# Tuning a minibinder against a GNAT acetyltransferase

The target, a bacterial GNAT-family acetyltransferase: MRQIEIVQAGIESLEMLMEWRMEVLRHVFVLPEDASIEELERANLRYYRQQIPQGGHVACFARVDGETVGCGGVCIYEEMPSPDNPNGRCAYLMNIYCREPYRHQGIGRVIVRWLVGQALDRGIKKIYLETTDSGRSLYKSVGFQEMKDMMHIVY

The starting minibinder, 82 residues long: GEPDIEEEIDVEKDLSDDDVDLSDEELEEFALDAVDDAFEELDDDIDLQKLRFQVRLVLNGKVLAEYDLYYDENNRAILKRR

Backbone model:
């Protein structure tokens, strides 16, 4: 029987966090072979160094039978408190990824449930993400619903 | 390998009217999404090599495509169209 384990990654795992973050970025974006990503890499390094120690990001890895096969993250930030969100804290899921040989085995759903649980344990109930059509059913199965009252500006 | 199948899971996904003129790759993505959603009903420690998914993609009552999904000896998903 396979065993899926989710392990929280702290700042002590920074090198591994950066390796997986850059893998996710290259997988999601089709980058030219000679494209410089040094500035983006530095920005993510600074983000982890700033946010993880102060509780602004929770990162994890997924392991199957002791092998690391996936990752996930939740960005934690503040908005103005309101009756709908009295503590003003928000959680935004990012960096959810599973290596190709391990896809379609239910691992992504386990990662997402774990990240939502981390947010809820911290008293954060305003939990968001951005998804493509291919990820939509997975997130709905965890309990996410479409938000129709959001707008953005495209430049 | 040739695993002993203990459970066949039927999955039917209803597509919307906006899902017309789909490429083979787009149909495969819908089929894979349907399998991913079906894991909501399964234990996290299930033996993948004993599972087989039978997927039907349907639009307005018409079957657009049918797939089998099963796992090889390394637990890698194999998607095969009927």
């Amino acid at each position: 029987m396979r065993q899926i384990e989710i392990v929280q990654a702290g700042i002590e795992s920074l090198e591994m966090l950066m390796e997986w973050r850059m893998e996710v970025l290259r997988h999601v974006f089709v980058l030219p072979e000679d494209a410089s990503i040094e500035e983006l890499e530095r920005a993510n390094l600074r983000y982890y160094r700033q946010q993880i120690p102060q509780g602004g990001h929770v990162a994890c890895f997924a392991r199957v039978d002791g092998e690391t096969v996936g990752c996930g993250g939740v960005c934690i930030y503040e908005e103005m408190p309101s009756p709908d969100n009295p503590n003003g804290r928000c959680a935004y899921l990012m960096n959810i990824y599973c290596r190709e040989p391990y896809r379609h085995q239910g691992i992504g759903r386990v990662i997402v449930r774990w990240l939502v649980g981390q947010a809820l344990d911290r008293g954060i109930k305003k939990i968001y993400l951005e998804t493509t059509d291919s990820g939509r059913s997975l997130y709905k199965s965890v309990g996410f619903q479409e938000m129709k009252d959001m707008m953005h500006i495209v430049y | 390998g040739e695993p002993d199948i203990e459970e066949e899971i039927d999955v039917e996904k209803d597509l919307s009217d906006d899902d017309v003129d789909l490429s083979d790759e787009e149909l495969e993505e819908f089929a894979l999404d349907a399998v991913d959603d079906a894991f909501e009903e399964l234990d996290d420690d299930i033996d993948l090599q004993k599972l087989r998914f039978q997927v039907r993609l349907v639009l307005n009552g018409k079957v657009l495509a049918e797939y089998d999904l099963y796992y090889d000896e390394n637990n890698r998903a194999i998607l095969k169209r009927r």

The site on the target centers on a loop carrying Glu100, Pro101, His104, Gln105 and Gly106. Around it lie the N-terminal Met1 and Arg2 and two helical patches, one with Arg109, Val110 and Arg113, the other running from Ser134 to Ser141. The binder presents its first helix, a loop and two strands.

Every structure and every shift in binding here comes from computation, with no measurement to confirm it. Each variant changes the binder and is compared with the template, the best design so far.

## Variant 1

What follows from Glu40→Lys + Gln54→Asn? Glu40, in the binder's first helix, grazes the target's Arg109 and Ser141, while Gln54, in the second strand, has no lasting contact.

The pair is predicted to be deleterious and is dropped. No reliable bound arrangement emerges, and the two changes cannot be judged separately.

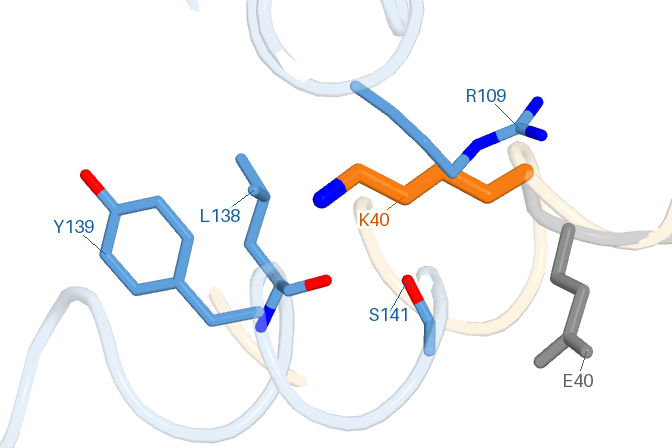
Glu40→Lys overlaid on the template's pose near target Arg109 and Ser141, with the old side chain gray, the new one orange and target residues blue. In every panel, a dashed line is a polar contact in that particular model; some don't hold up in repeat predictions, and the text doesn't count them.

## Variant 2

How does Glu40→Lys fare alone, reversing a charge that brushes the target's Arg109 and Ser141?

Predicted affinity is lower, so the starting design remains the template. Docking is uncertain. Lysine might be repelled by Arg109 in this setting, but such faint original contacts explain little.

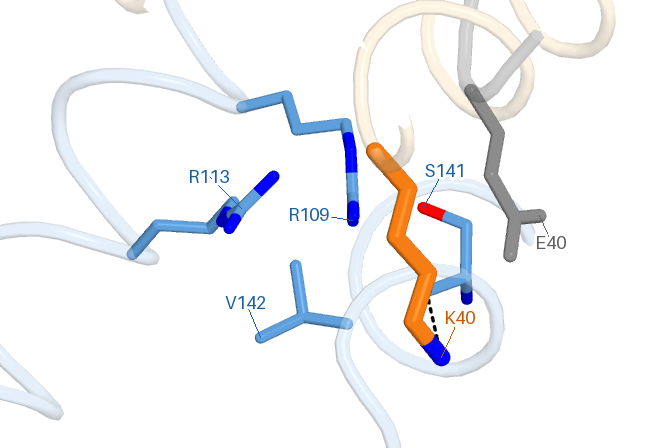
Glu40→Lys beside target Arg109, Arg113 and Ser141.

## Variant 3

Is there room for Asp33→Phe? This aspartate in the first helix only skims the target's Ser134 and Ser137.

The change is expected to hurt and is not kept. The model cannot place the binder with confidence; a bulky, nonpolar ring may be a poor match for these small polar neighbors.

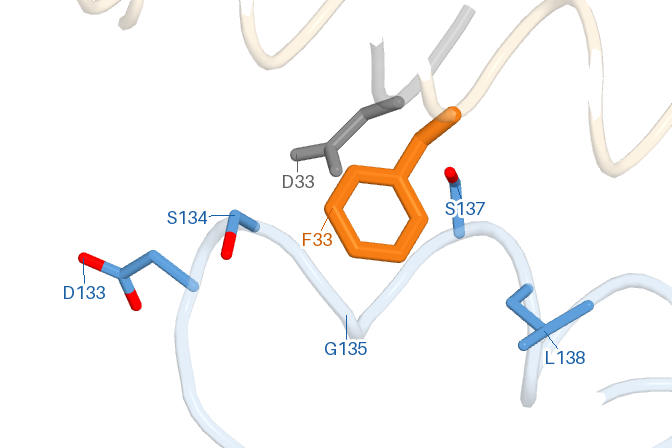
Asp33→Phe with target Asp133, Ser134, Ser137 and Leu138.

## Variant 4

Can Ala38→Gly matter, when this alanine in the first helix has no consistent contact with the target?

It is predicted to be beneficial, and the variant becomes the template. Gly38 makes no steady contact either. Elsewhere, binder Lys13 gains a hydrogen bond to target Ser137, and binder Asp44 loses a backbone hydrogen bond to target Arg2. Glycine usually destabilizes helices, but here its flexibility may let the binder settle differently.

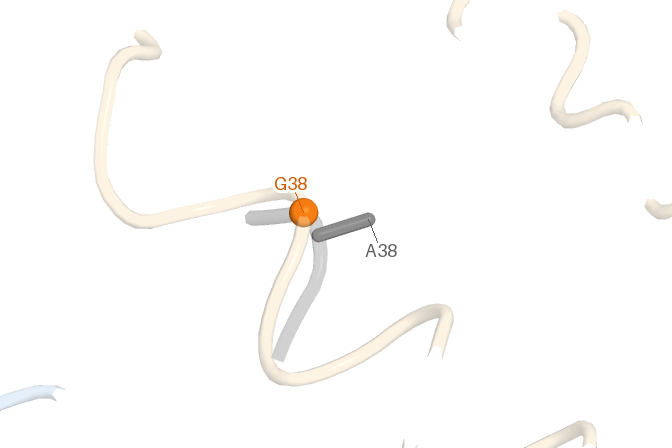
Ala38→Gly, with no target residue near enough to draw.

## Variant 5

What about Asp44→Asn + Asp47→Tyr, both in a binder loop? Asp44 rests against the target's Val110 and forms a salt bridge with its Arg113; Asp47 has no regular partner.

The result is a large predicted loss, with no dependable pose, and both aspartates stay. Neutral asparagine cannot form the salt bridge, a plausible cause, though the tyrosine may contribute.

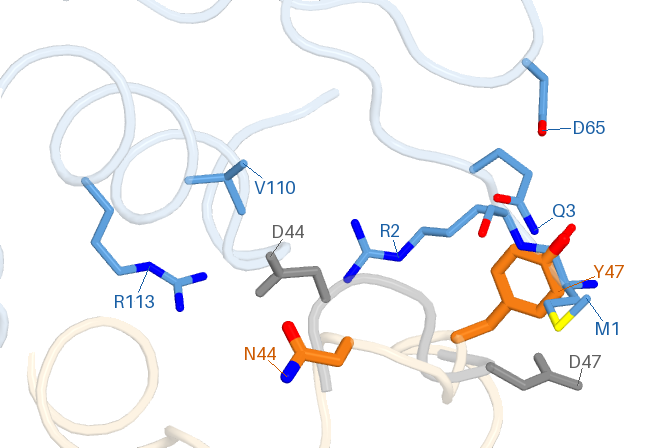
Asp44→Asn + Asp47→Tyr overlaid on the template's pose near target Arg2, Val110 and Arg113.

## Variant 6

What does Leu48→Ala do? This loop leucine lies against the target's Arg2 and Gln105.

It is predicted to diminish binding sharply, so leucine stays. The complex is poorly defined. Even polar residues like these offer nonpolar carbon along their side chains, and alanine is probably too short to reach it.

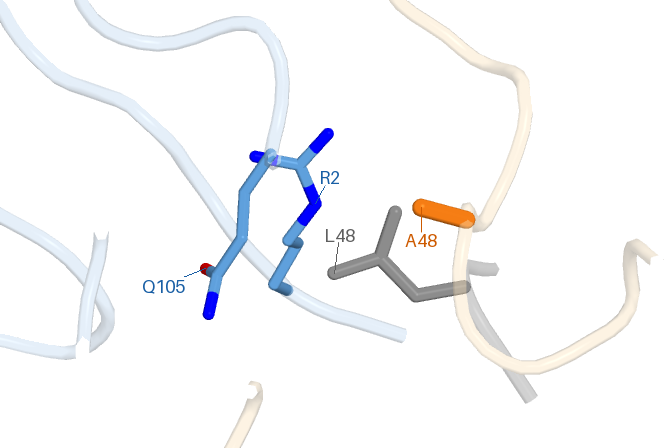
Leu48→Ala overlaid on the template's pose beside target Arg2 and Gln105.

## Variant 7

How does the more conservative Asp33→Glu compare? In this template, Asp33 lightly touches the target's Asp133, Ser134 and Ser137.

Predicted affinity falls, placement is unreliable, and the change is discarded. Glutamate keeps the charge but adds a carbon. Since phenylalanine also fares worse, this position may prefer a short side chain.

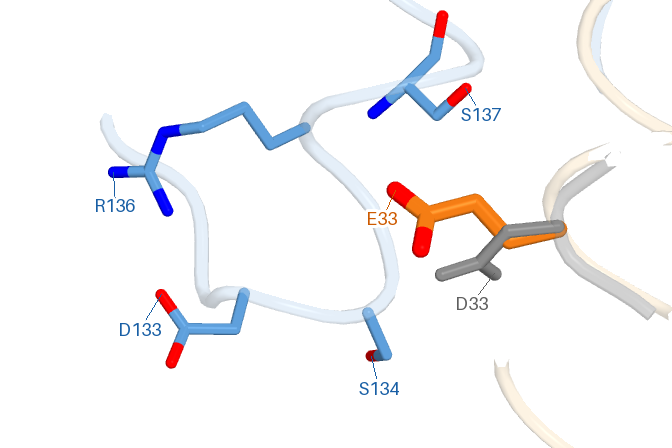
Asp33→Glu overlaid on the template's pose near target Asp133, Ser134 and Ser137.

## Variant 8

Where does Phe39→Tyr + Ala77→Arg lead? Phe39, in the first helix, covers the target's His104, Gln105 and Gly106. Ala77, in the fourth strand, just reaches its Arg103 and His104.

The pair is expected to hurt badly and is set aside, with no trustworthy pose. A long cation near target Arg103 could be unfavorable, but this variant does not isolate either change.

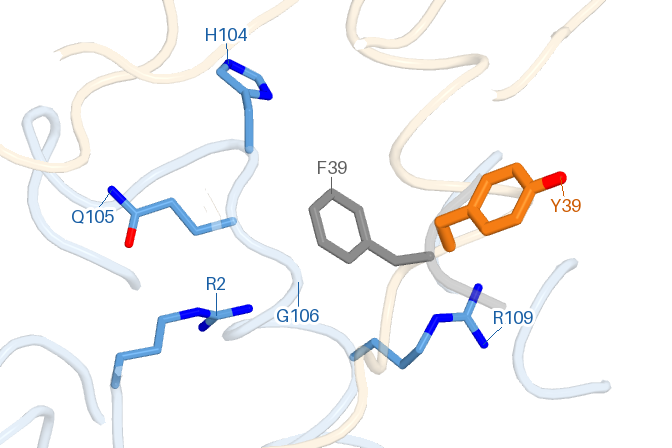
Phe39→Tyr overlaid on the template's pose near target His104, Gln105 and Gly106.

## Variant 9

What happens with Leu32→Gly + Asp36→Gln? Both residues sit in the first helix and press against the target's His104, to which Asp36 also hydrogen-bonds.

Predicted affinity is much lower, and the template stands. No clear binding geometry appears. Removing leucine's bulk while altering the hydrogen-bond partner may leave the histidine poorly held.

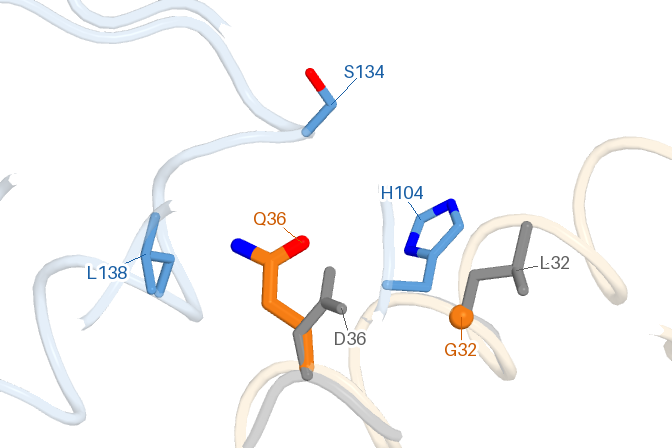
Leu32→Gly + Asp36→Gln overlaid on the template's pose near target His104, Ser134 and Leu138.

## Variant 10

Does the side chain matter in Asn75→Thr? Asn75, in the fourth strand, meets the target's Gln105 through a backbone hydrogen bond.

The change is predicted to be deleterious, so asparagine remains. The pose is uncertain. Threonine branches close to the main chain and might disturb the local geometry that this bond needs.

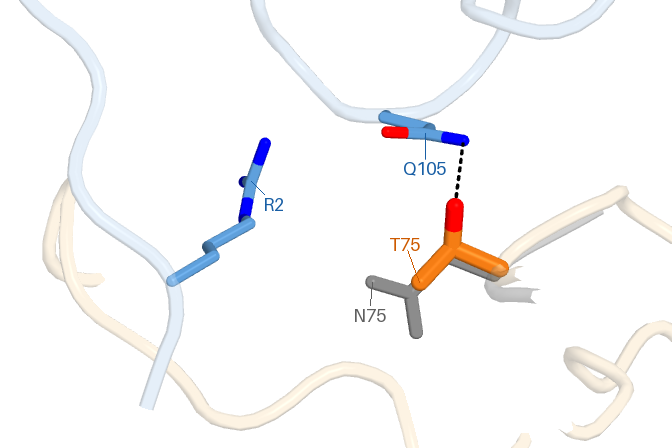
Asn75→Thr beside target Arg2 and Gln105.

## Variant 11

Next door, what comes of Arg76→Val? The arginine leans on the target's Pro101.

A large predicted loss follows, without a convincing pose, and valine is rejected. It probably lacks the reach to cover the proline, and it also removes a positive charge from a very acidic binder.

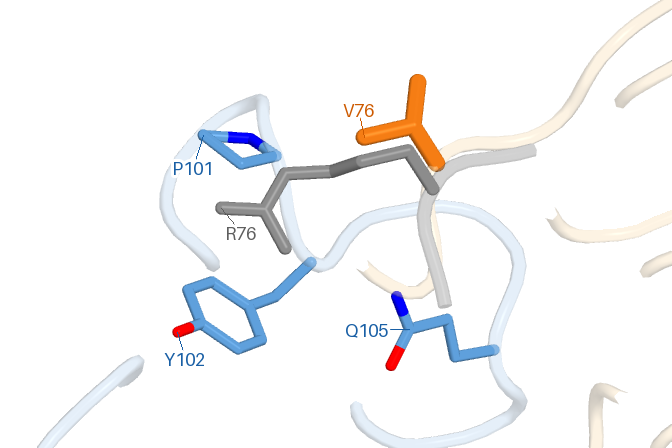
Arg76→Val overlaid on the template's pose near target Pro101, Tyr102 and Gln105.

## Variant 12

What is the effect of Asp36→Thr by itself? Asp36 both touches and hydrogen-bonds to the target's His104.

It is predicted to diminish binding greatly and is not adopted. The binder finds no well-defined position. Threonine can form hydrogen bonds, but its neutral hydroxyl likely cannot reproduce the reach and geometry of aspartate's carboxylate.

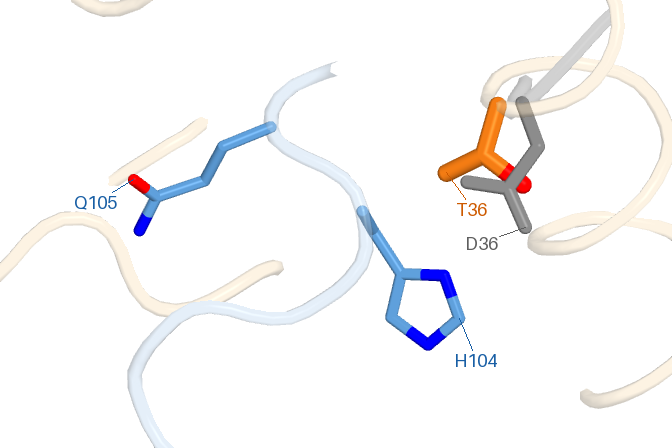
Asp36→Thr overlaid on the template's pose beside target His104 and Gln105.

## Variant 13

How does Phe39→Tyr + Glu40→Lys behave on the Gly38 template? Phe39 lies over the target's His104, Gln105 and Gly106, and Glu40 now rests on its Arg109.

The combination is predicted to boost binding and becomes the template. Tyr39 keeps target Gln105 and Gly106 but leaves His104, while Lys40 contacts target Ser141 instead of Arg109. Binder Arg76 gains a salt bridge to target Glu100, and binder Asp37 loses a hydrogen bond to target Ser137.

The new bridge may contribute, but neither change can take sole credit. Both appeared earlier in variants with predicted losses, so context seems to matter.

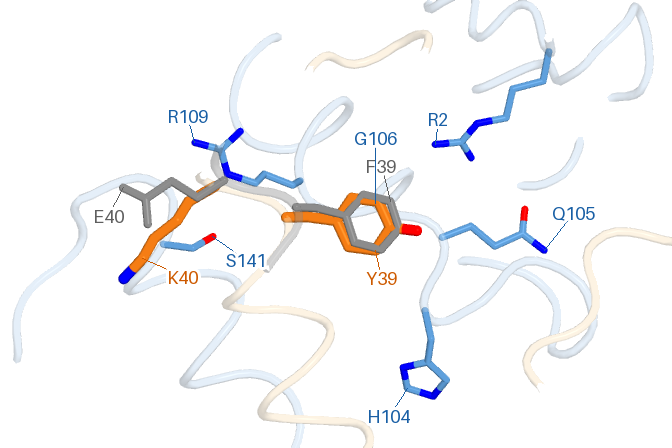
Phe39→Tyr + Glu40→Lys with target His104, Gln105, Gly106, Arg109 and Ser141.

## Variant 14

What does Leu32→Lys + Asp36→Gln bring? Leu32 and Asp36 still flank the target's His104, with Asp36 supplying a hydrogen bond.

The pair is predicted to be strongly deleterious and is left behind, with no credible docking. Lysine restores the bulk that glycine lacked, yet fares poorly too. The shared Gln36 may be responsible, or position 32 may need a nonpolar side chain.

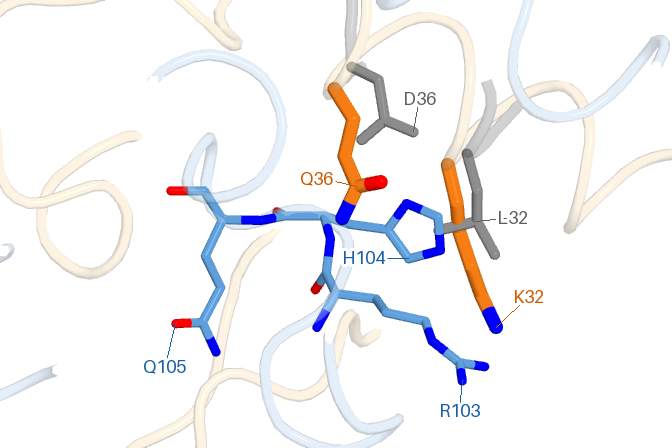
Leu32→Lys + Asp36→Gln overlaid on the template's pose near target Arg103, His104 and Gln105.

## Variant 15

What about Lys13→Gly, in the binder's first strand? Lys13 hydrogen-bonds to the target's Ser137.

This is a predicted gain, and it is carried forward. Gly13 has no stable contact, but binder Asp36 now packs against target Ser137. Removing the lysine may let the helix fit more closely, and an exposed hydrogen bond, competing with water, can be worth little.

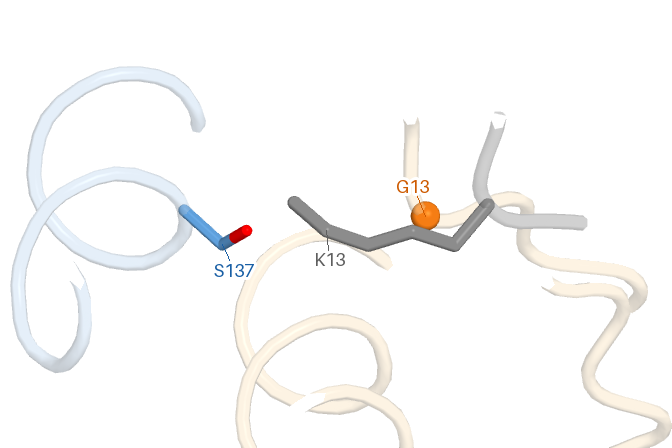
Lys13→Gly near target Ser137.

## Variant 16

How does Asp36→Glu turn out? Asp36 hydrogen-bonds to the target's His104 and now nestles against its Ser137 and Leu138.

Predicted affinity drops steeply, the pose is unresolved, and aspartate stays. Charge alone seems insufficient: an extra carbon probably misplaces the carboxylate. Together with the threonine and glutamine variants, this suggests that exact shape matters.

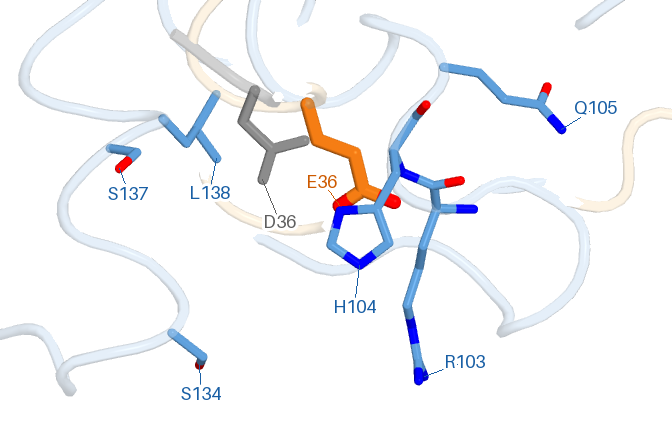
Asp36→Glu overlaid on the template's pose near target His104, Ser137 and Leu138.

## Variant 17

What results from Tyr39→Phe + Asn60→Gly? Tyr39 contacts the target's Gln105 and Gly106, while Asn60, in a loop, has no persistent contact.

The pair is expected to help and becomes the template. Phe39 regains target His104 while keeping Gln105 and Gly106, and Gly60 makes no steady contact. Fuller ring packing is a plausible reason, though glycine could also ease the loop's backbone.

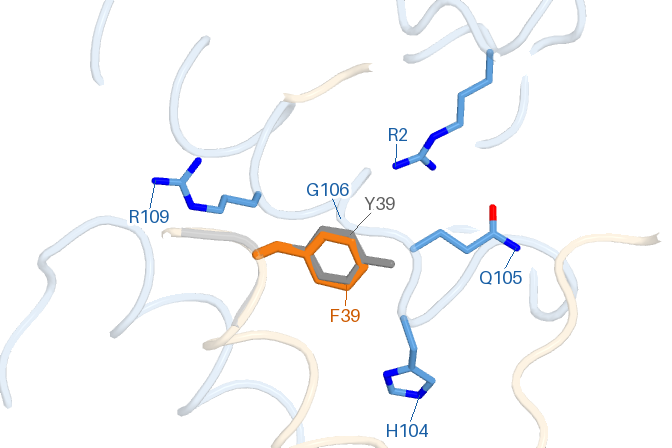
Tyr39→Phe with target His104, Gln105 and Gly106.

## What the predictions favor

The best design overall is variant 17: GEPDIEEEIDVEGDLSDDDVDLSDEELEEFALDAVDDGFKELDDDIDLQKLRFQVRLVLGGKVLAEYDLYYDENNRAILKRR

It carries Lys13→Gly, Ala38→Gly, Glu40→Lys and Asn60→Gly, with Phe39 restored. Its modelled interface is confident, and its predicted binding is far better than at the start.

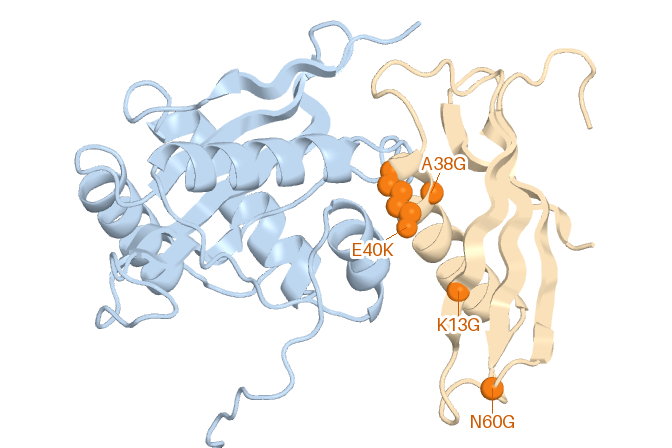
The final complex, with the target pale blue, the binder pale orange and side chains that differ from the start as orange spheres.

The predictions favor surrounding the target's His104–Gly106 loop. On the binder, that means nonpolar Leu32, aromatic Phe39 and, above all, the short carboxylate of Asp36. Binder Tyr71 and Asn75 add hydrogen bonds involving backbone atoms.

Around this core, the favored binder pairs acidic Asp44 with target Arg113, bulky Leu48 with target Arg2 and Gln105, and long, basic Arg76 with target Glu100 and Pro101. Short Asp33 suits target Ser134 and Ser137. Lys40 meets target Ser141, though it is favored only in the context of other changes. Glycine is accepted at binder positions 13, 38 and 60, where it makes no steady contact.

The predictions argue against enlarging Asp33, replacing Asp36 even with glutamate, shortening Leu48 or Arg76, and putting threonine at position 75. On the weaker evidence of paired changes, they also discourage neutralizing Asp44, replacing Leu32 and placing arginine at position 77.